Side-chain requirements of a minibinder against a Smg homolog

The binder covered a largely helical surface of the Smg homolog from a Gammaproteobacteria bacterium, where aromatic and aliphatic side chains lay among scattered charged ones. All structures and binding effects described here were computed, not measured.

Target sequence: MQSQPTVLDTLVYLFDYLVYEKKERPTIAEMHEELGGAGFAQKDIDRAMQWLTHLNHLQESGADIKQLPSTYAVRQFSREEMVKITPEAQNFIRQLVRMGVLDTQLREIVVHKLMGLDEPVIGKLEVNWVVLMALYNRPGQEANTVWLEQALLDAKPHPSLH

Starting binder sequence: MTLRERFEEVKAEAEAGDDPELYNILMFMIVLEAEREAERTGDPRDIRLYRQAKKRFRILFAAM

Predicted complex (target, then binder):
Amino acid sequence: MQSQPTVLDTLVYLFDYLVYEKKERPTIAEMHEELGGAGFAQKDIDRAMQWLTHLNHLQESGADIKQLPSTYAVRQFSREEMVKITPEAQNFIRQLVRMGVLDTQLREIVVHKLMGLDEPVIGKLEVNWVVLMALYNRPGQEANTVWLEQALLDAKPHPSLH
Amino acid sequence: MTLRERFEEVKAEAEAGDDPELYNILMFMIVLEAEREAERTGDPRDIRLYRQAKKRFRILFAAM
Repeated sequence: MQSQPTVLDTLVYLFDYLVYEKKERPTIAEMHEELGGAGFAQKDIDRAMQWLTHLNHLQESGADIKQLPSTYAVRQFSREEMVKITPEAQNFIRQLVRMGVLDTQLREIVVHKLMGLDEPVIGKLEVNWVVLMALYNRPGQEANTVWLEQALLDAKPHPSLH
Repeated sequence: MTLRERFEEVKAEAEAGDDPELYNILMFMIVLEAEREAERTGDPRDIRLYRQAKKRFRILFAAM
């Protein structure tokens, strides 16, 4: 890897650590230590932690993202959003809302946080990562062992993956 | 929409479009629910399910 890490690169590393390596959700100090040990520069760690902390705050309160009313079934994107978020990514966000993966409040949080990423262009992959981080913070739904066993069996590996 | 219904919808859309981002989201939804069930119950079966789901998600994650 020869390019400079982005905020998103740092967050994806941290997400892998959170999901795979920890039995318990780590403290901010533990996350900071892990990123330092992985070789991320302090400025990149600070930016990623600020971005993530702000995401967590928005999911807890929701108050800071009320720039646009989100009462419509089909979300209209602002000029700034349309420049950064590709039509494919916009359609993907709409799809996730239609399927219930995002409610309209979480959709607005996701769009806001996408606009805070370093990437000049946001595609489906960037949307995917931000959505995963947002879902990670949400409380679980009603589930049980029998349903989970069946869901895991039914969720076969992606056909194009080895 | 119930959790089960949402799951079935995401699965159907992922398969129909051969969509790696949707497969990734689908598997992570399973990981989250399995984690919380294992935390809630402490039952060895639930812990095994969680570990199985994480292993499969890690494979998808690495491919992204």

The starting design, a 64-residue minibinder of three helices, served as the first lead. Each trial introduced substitutions into the current lead and was judged against it. Residues belong to the binder unless assigned to the target.

(1) F61W enlarged a helix 3 ring that rested on target V12, F15, D16 and W129. The variant's predicted grip on the target neither tightened nor loosened appreciably, and F61 was kept. The tryptophan retained the other partners but lost target W129, while M64 lost its packing on target L125 and W129. The extra bulk apparently offered no net benefit.

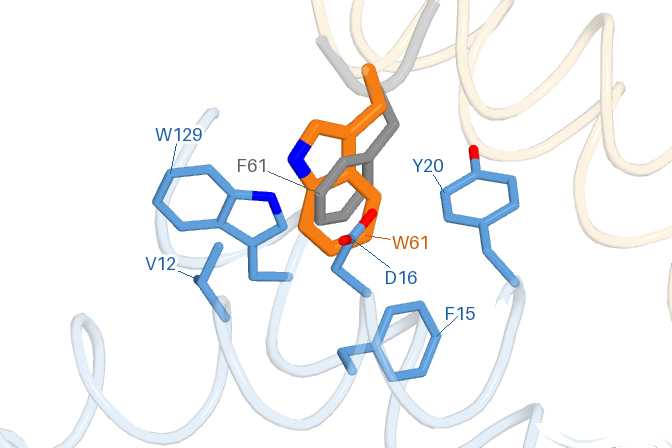
F61W, with the old side chain in gray, the new one in orange, and target V12, F15, D16, Y20 and W129 in blue. Only one of the repeated predictions is pictured each time, with dashes for its possible hydrogen bonds; the description keeps to bonds found in a majority of the models.

(2) M27F replaced a helix 2 methionine lying against target L152. Predicted affinity fell relative to the current lead. The phenylalanine reached target A155 as well as L152, but F61 came away from target F15 and A63 from target L161. A rigid ring in place of a flexible chain may have disturbed packing elsewhere.

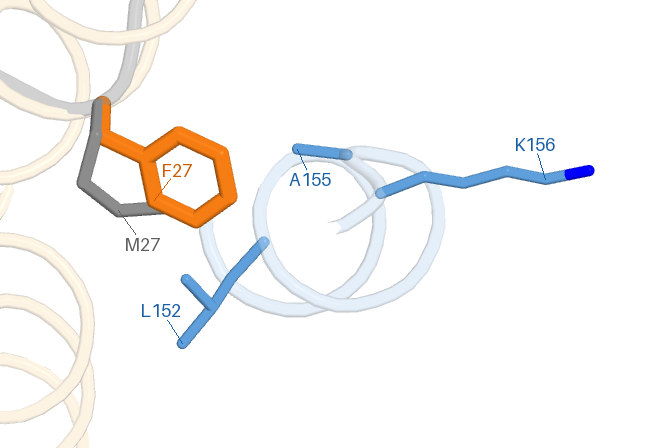
M27F beside target L152, A155 and K156.

(3) M64R put a charge on the C-terminal residue, which sat against target L125 and W129. The modelled binder now bound the target less readily. The arginine only grazed those residues, and M27 lost target L152. This hydrophobic patch probably suited a nonpolar side chain better than a guanidinium group, which is costly to remove from water.

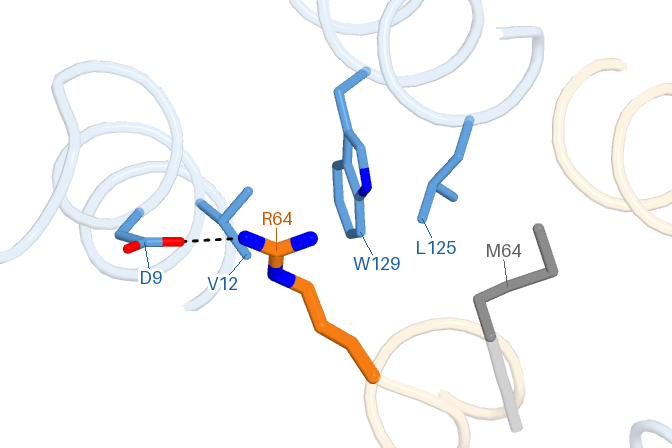
M64R near target V12, L125 and W129, with the old binder laid onto the new pose.

(4) E35K reversed the charge of a helix 2 residue with no stable target contact. Binding dropped sharply, according to the model. The lysine found no partner either, while N24 lost its hydrogen bond to target N128, and L3 and M27 lost packing. Repulsion from nearby target R25 was possible, but direct contacts did not explain so large an effect.

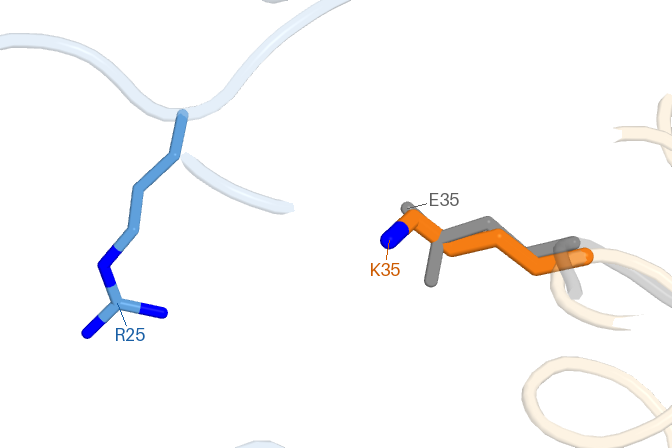
E35K and target R25.

(5) F7R/Y23F/F28I altered three aromatic residues. F7, in helix 1, lay on target W147 and A151; in helix 2, Y23 met target H158 and P159, and F28 sat among target F15, L132, L135 and Y136. Once these substitutions were in the sequence, expected affinity was far lower. The binder could not be placed reliably, so its new contacts were unknown. Lost aromatic packing was a plausible cause, though no single substitution could be blamed.

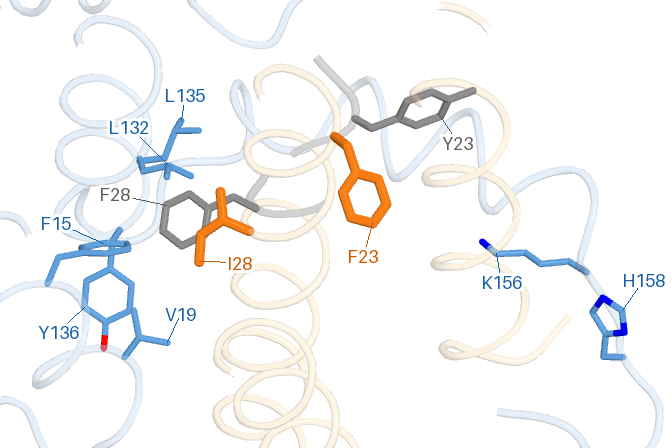
F28I and Y23F with target F15, L132, L135, Y136 and H158.

(6) D19E lengthened an acidic residue in the loop before helix 2, where it formed a salt bridge with target K124. The predicted grip tightened, and this variant became the current lead. The glutamate gave up that bridge and merely brushed target Q95. The binder shifted: R6 met target L148, E9 paired with target K156, and I25 reached target N128, while helix 1 lost contacts with target G100, Q141 and W147. The gain probably came from this repositioning more than from any contact of the glutamate itself.

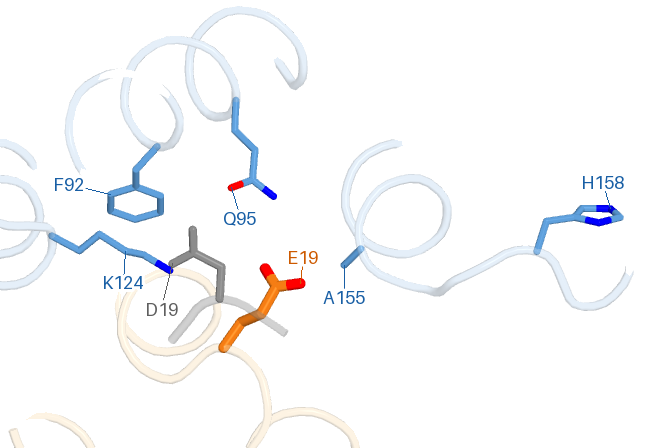
D19E with target F92, Q95 and K124.

(7) E9K/L26F/F57Y changed one residue in each helix. E9 paired with target K156, L26 lay loosely near target M99, V101, L148 and A151, and F57 rested on target F15 and L132. Computed affinity fell below that of the current lead. In a shifted pose, K9 hydrogen-bonded to the backbone of target R98 and touched target M99, but F26 and Y57 made only glancing contacts, and F28 lost target L135. Looser aromatic packing and the broken E9 bridge may both have contributed.

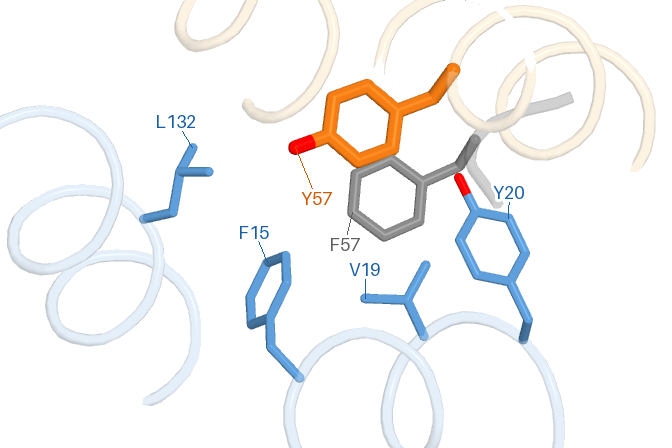
F57Y beside target F15, V19, Y20 and L132.

(8) E13D/L26F/R58I combined the same substitution at the loosely held L26 with changes to salt-bridging residues. E13, in helix 1, paired with target K156; R58, in helix 3, paired with target D16 and leaned on target Y20. The binder was predicted to bind about as before, and the lead was unchanged. Both bridges disappeared, but F26 settled against target M99, A151 and L152, and I58 against target V19 and Y20. New hydrophobic contact may have offset the lost charge pairing.

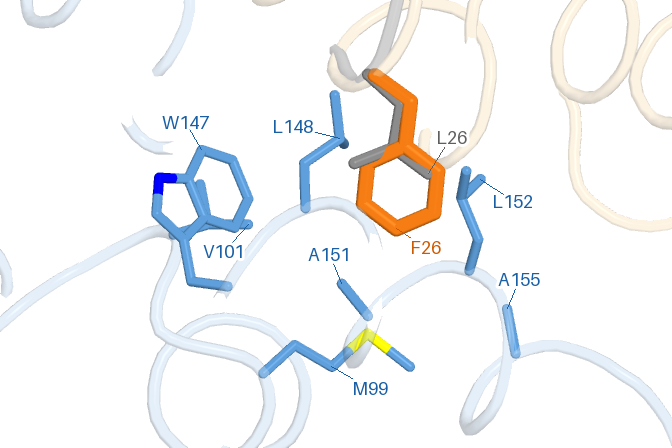
L26F among target M99, V101, A151 and L152.

(9) V10I/Y23M/F57V involved V10, a helix 1 residue against target L152; Y23, by now only skimming target A155; and F57, on target F15 and L132. Modelled binding dropped. The binder moved, bringing I10 onto target M99 and V101 and breaking the E9 salt bridge. M23 remained peripheral, and V57 held no lasting contact. Valine was probably too short to replace the ring, although its effect was not isolated.

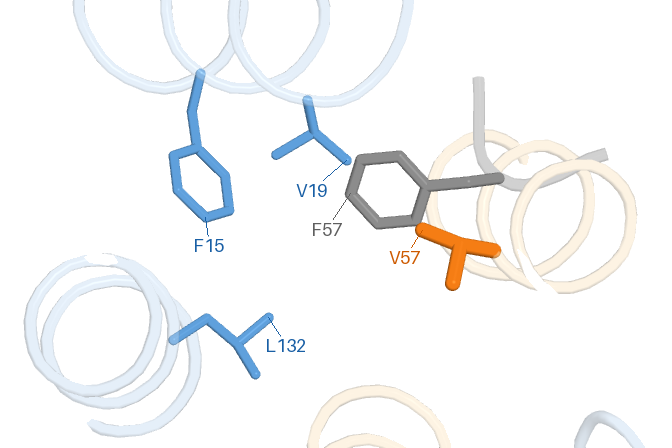
F57V with target F15, V19 and L132.

(10) R51E reversed a charge on helix 3, at a position with no regular target partner. With it in the sequence, predicted affinity was lower. The glutamate also stayed clear of the target, yet the pose shifted, separating R36 from target E142 and K54 from target Y20. The effect was presumably indirect, since local contacts did not account for it.

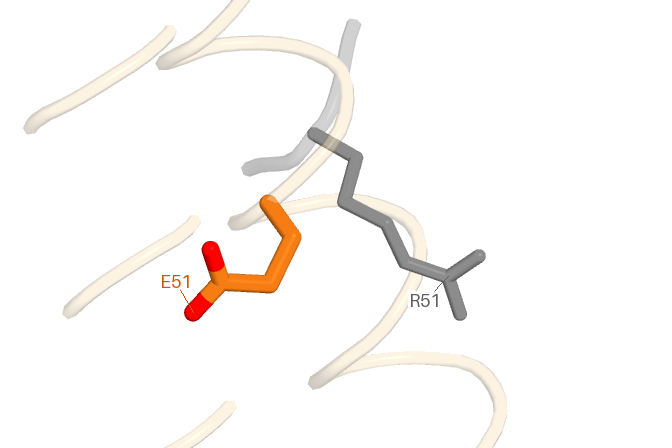
R51E, with the old binder laid onto the new pose and no target residue close enough to draw.

(11) I30V/R56Q/M64L affected I30, in helix 2 against target L148; R56, in helix 3 and by then without a stable partner; and M64, on target L125 and N128. The computed grip tightened, and all three substitutions passed into the current lead. Neither V30 nor Q56 engaged the target, whereas L64 lay against target L125 and W129, and E19 gained a hydrogen bond to target Q95. Leucine plausibly fitted the hydrophobic patch well, but the credit could not be divided.

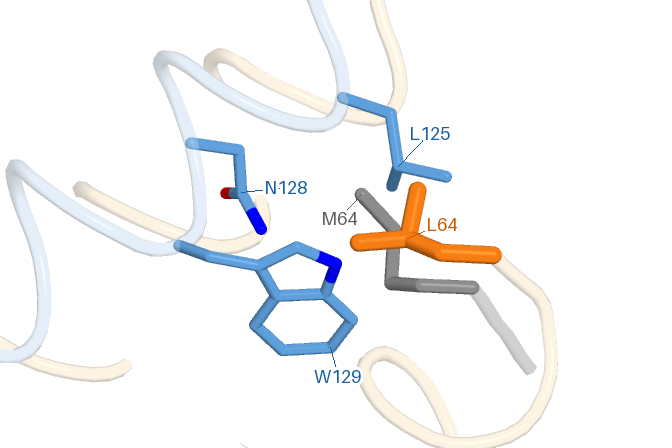
M64L beside target L125, N128 and W129.

(12) F28I, this time alone, replaced the helix 2 ring lodged among target F15, L132, L135 and Y136. Predicted affinity fell relative to the current lead. The isoleucine touched target F15, V19 and L132 but no longer L135 or Y136. E21 also lost its salt bridge to target K124, and K54 its hydrogen bond to the backbone of target V19. A shorter, branched side chain seemed unable to span this pocket.

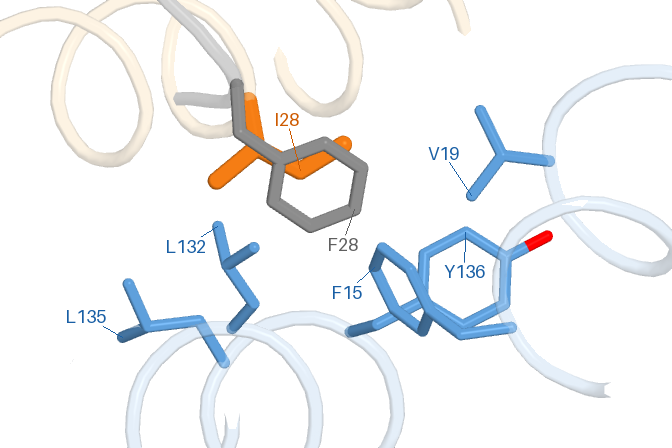
F28I among target F15, V19, L132, L135 and Y136.

(13) L22A/F28M/K54A changed the same ring together with L22, a helix 2 residue on target F92 and M99, and K54, which hydrogen-bonded from helix 3 to target V19 and Y20. The binder was now expected to bind far less readily. In a displaced pose, A22 scarcely reached target F92 and Q95, A54 was disengaged, and M28 kept the ring's partners except target F15. Losses at several sites probably added up.

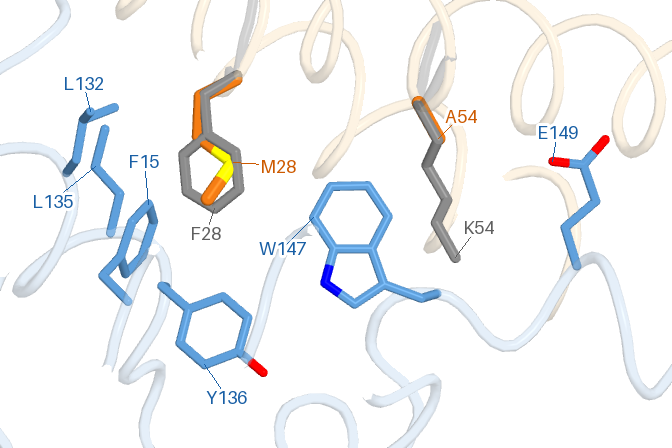
F28M and K54A with target F15, L132, L135 and Y136, the old binder overlaid on the new pose.

(14) R6H/F28L/M29F altered R6, then free of stable contacts in helix 1; F28, in its pocket; and the neighbouring M29, on target V101, L135 and W147. Binding dropped steeply in the model. H6 gained target T145, L148 and E149, and F29 kept the methionine's partners, but L28 held only target L132 and Y136. The hydrogen bond from N24 to target N128 was also lost. An underfilled pocket would agree with trial 12, though the other substitutions may have contributed.

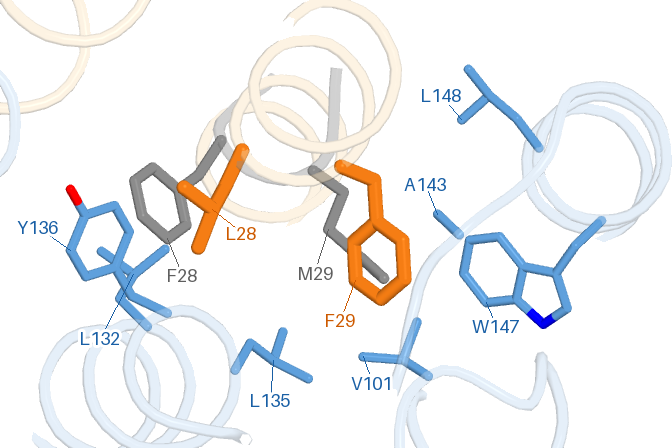
M29F and F28L with target V101, L132, L135, Y136 and W147.

(15) E21N/R36L/R58K exchanged three charged residues. In helix 2, E21 paired with target K124 and lay against target F92 and N128, while R36 grazed target Q141; R58 engaged target D16 and Y20. Once these substitutions were present, computed affinity was much lower. The pose shifted, and none of the new side chains held a contact, not even the still-positive K58. Because R58 had been replaceable in trial 8, albeit with new packing, suspicion fell tentatively on the loss of E21.

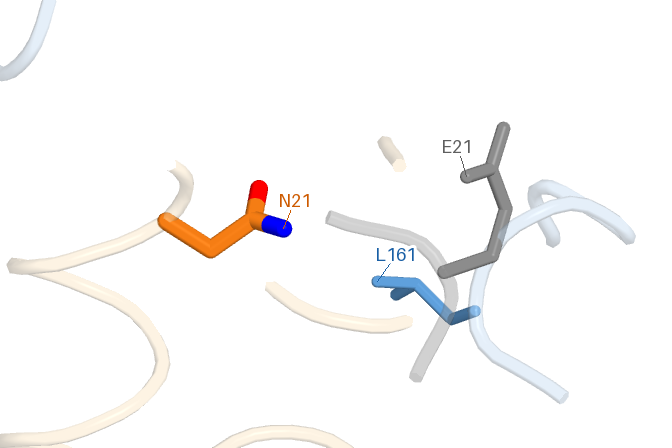
E21N and target L161, with the old binder laid onto the new pose.

(16) M29Q placed a polar side chain of similar length where methionine touched target V101, L135 and W147. The predicted grip stayed about the same, and M29 was retained. The glutamine contacted only target V101, with no change elsewhere, which suggested that the methionine's additional packing contributed little.

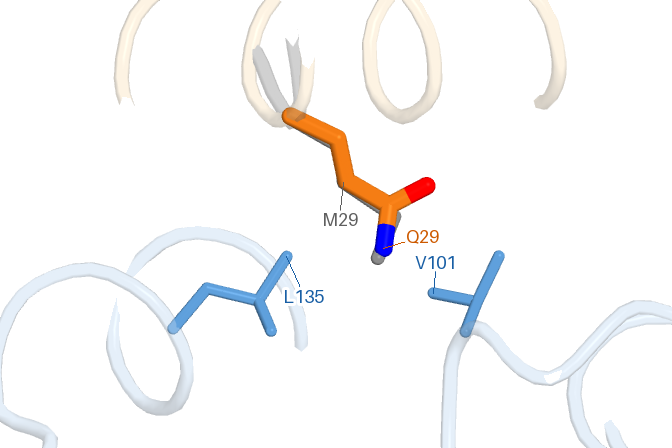
M29Q near target V101 and L135, with the old binder overlaid on the new pose.

(17) E19M/E21V/L26P replaced E19, hydrogen-bonded to target Q95; E21, bridged to target K124; and L26, lightly touching target V101. Modelled affinity fell far below that of the current lead. The binder shifted, M19 and V21 had no lasting partners, and P26 only skimmed target M99 and V101. The missing polar interactions could have been responsible, as could distortion of helix 2 by proline, which cannot donate a backbone hydrogen bond.

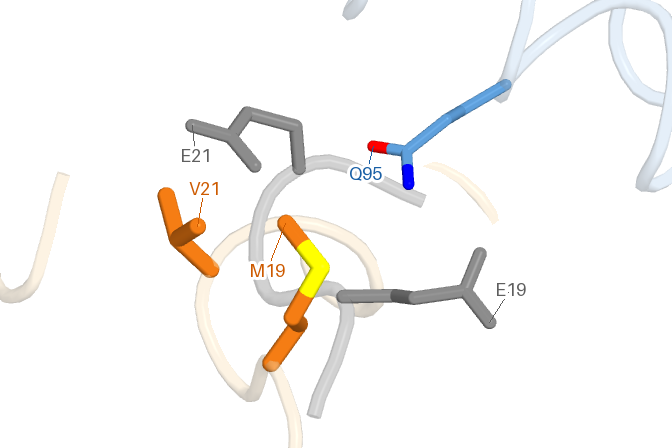
E21V and E19M with target Q95, the old binder laid onto the new pose.

(18) F28V/M29Q/L64Q changed F28, among target F15, L132, L135 and Y136; M29, on target V101, L135 and W147; and L64, on target L125 and W129. The binder was predicted to bind much less readily. V28 kept only target L132 and L135, Q29 only target V101, and Q64 hardly met its patch. The pose moved, and E19, E21 and N24 lost polar interactions. As M29Q alone had been tolerated, the substitutions at 28 and 64 were the likelier causes.

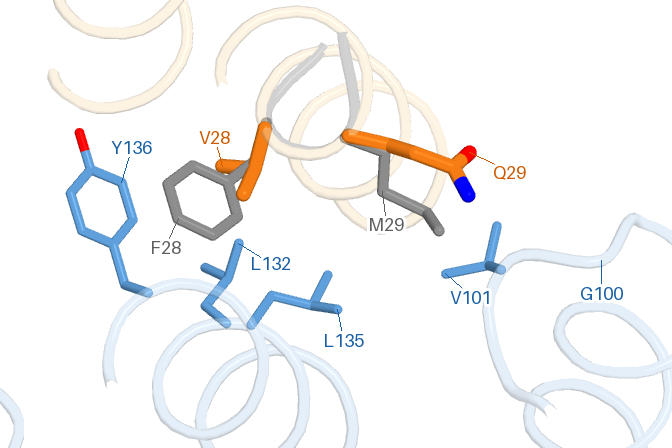
F28V and M29Q with target V101, L132, L135 and Y136, the old binder overlaid on the new pose.

The best design overall was the lead from trial 11, carrying D19E/I30V/R56Q/M64L. It was predicted to bind far better than the starting design, and its interface was modelled with confidence.

Final binder sequence: MTLRERFEEVKAEAEAGDEPELYNILMFMVVLEAEREAERTGDPRDIRLYRQAKKQFRILFAAL

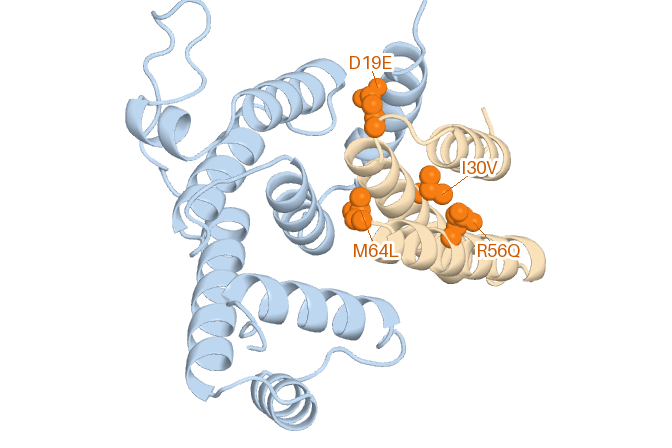
The final complex, with the target in pale blue, the binder in pale orange, and the D19E/I30V/R56Q/M64L side chains as orange spheres.

The predictions favored a hydrophobic face built from helices 2 and 3. The clearest preference was for phenylalanine at position 28, spanning target F15, L132, L135 and Y136: every variant with a nonaromatic residue there fared worse, although only isoleucine was tested alone. L22 and I25 covered the region around target F92, while F57 and F61 added rings against target F15 and L132. Position 64 appeared to need a nonpolar side chain, such as leucine, against target L125 and W129. Position 61 tolerated tryptophan, and position 29 glutamine.

Around this face, the favored design placed glutamates at 19 and 21 for target Q95 and K124, N24 for target N128, K54 for target V19 and Y20, and R58 for target D16, although isoleucine at 58 was accepted in one combination. The predictions argued against a ring at 27, a charged or polar side chain at 64, and combinations that shrank residues 22, 54 or 57, removed E21 or put proline in helix 2. They also disfavored charge reversal at 35 and 51, even though neither residue had a stable target contact when it was changed.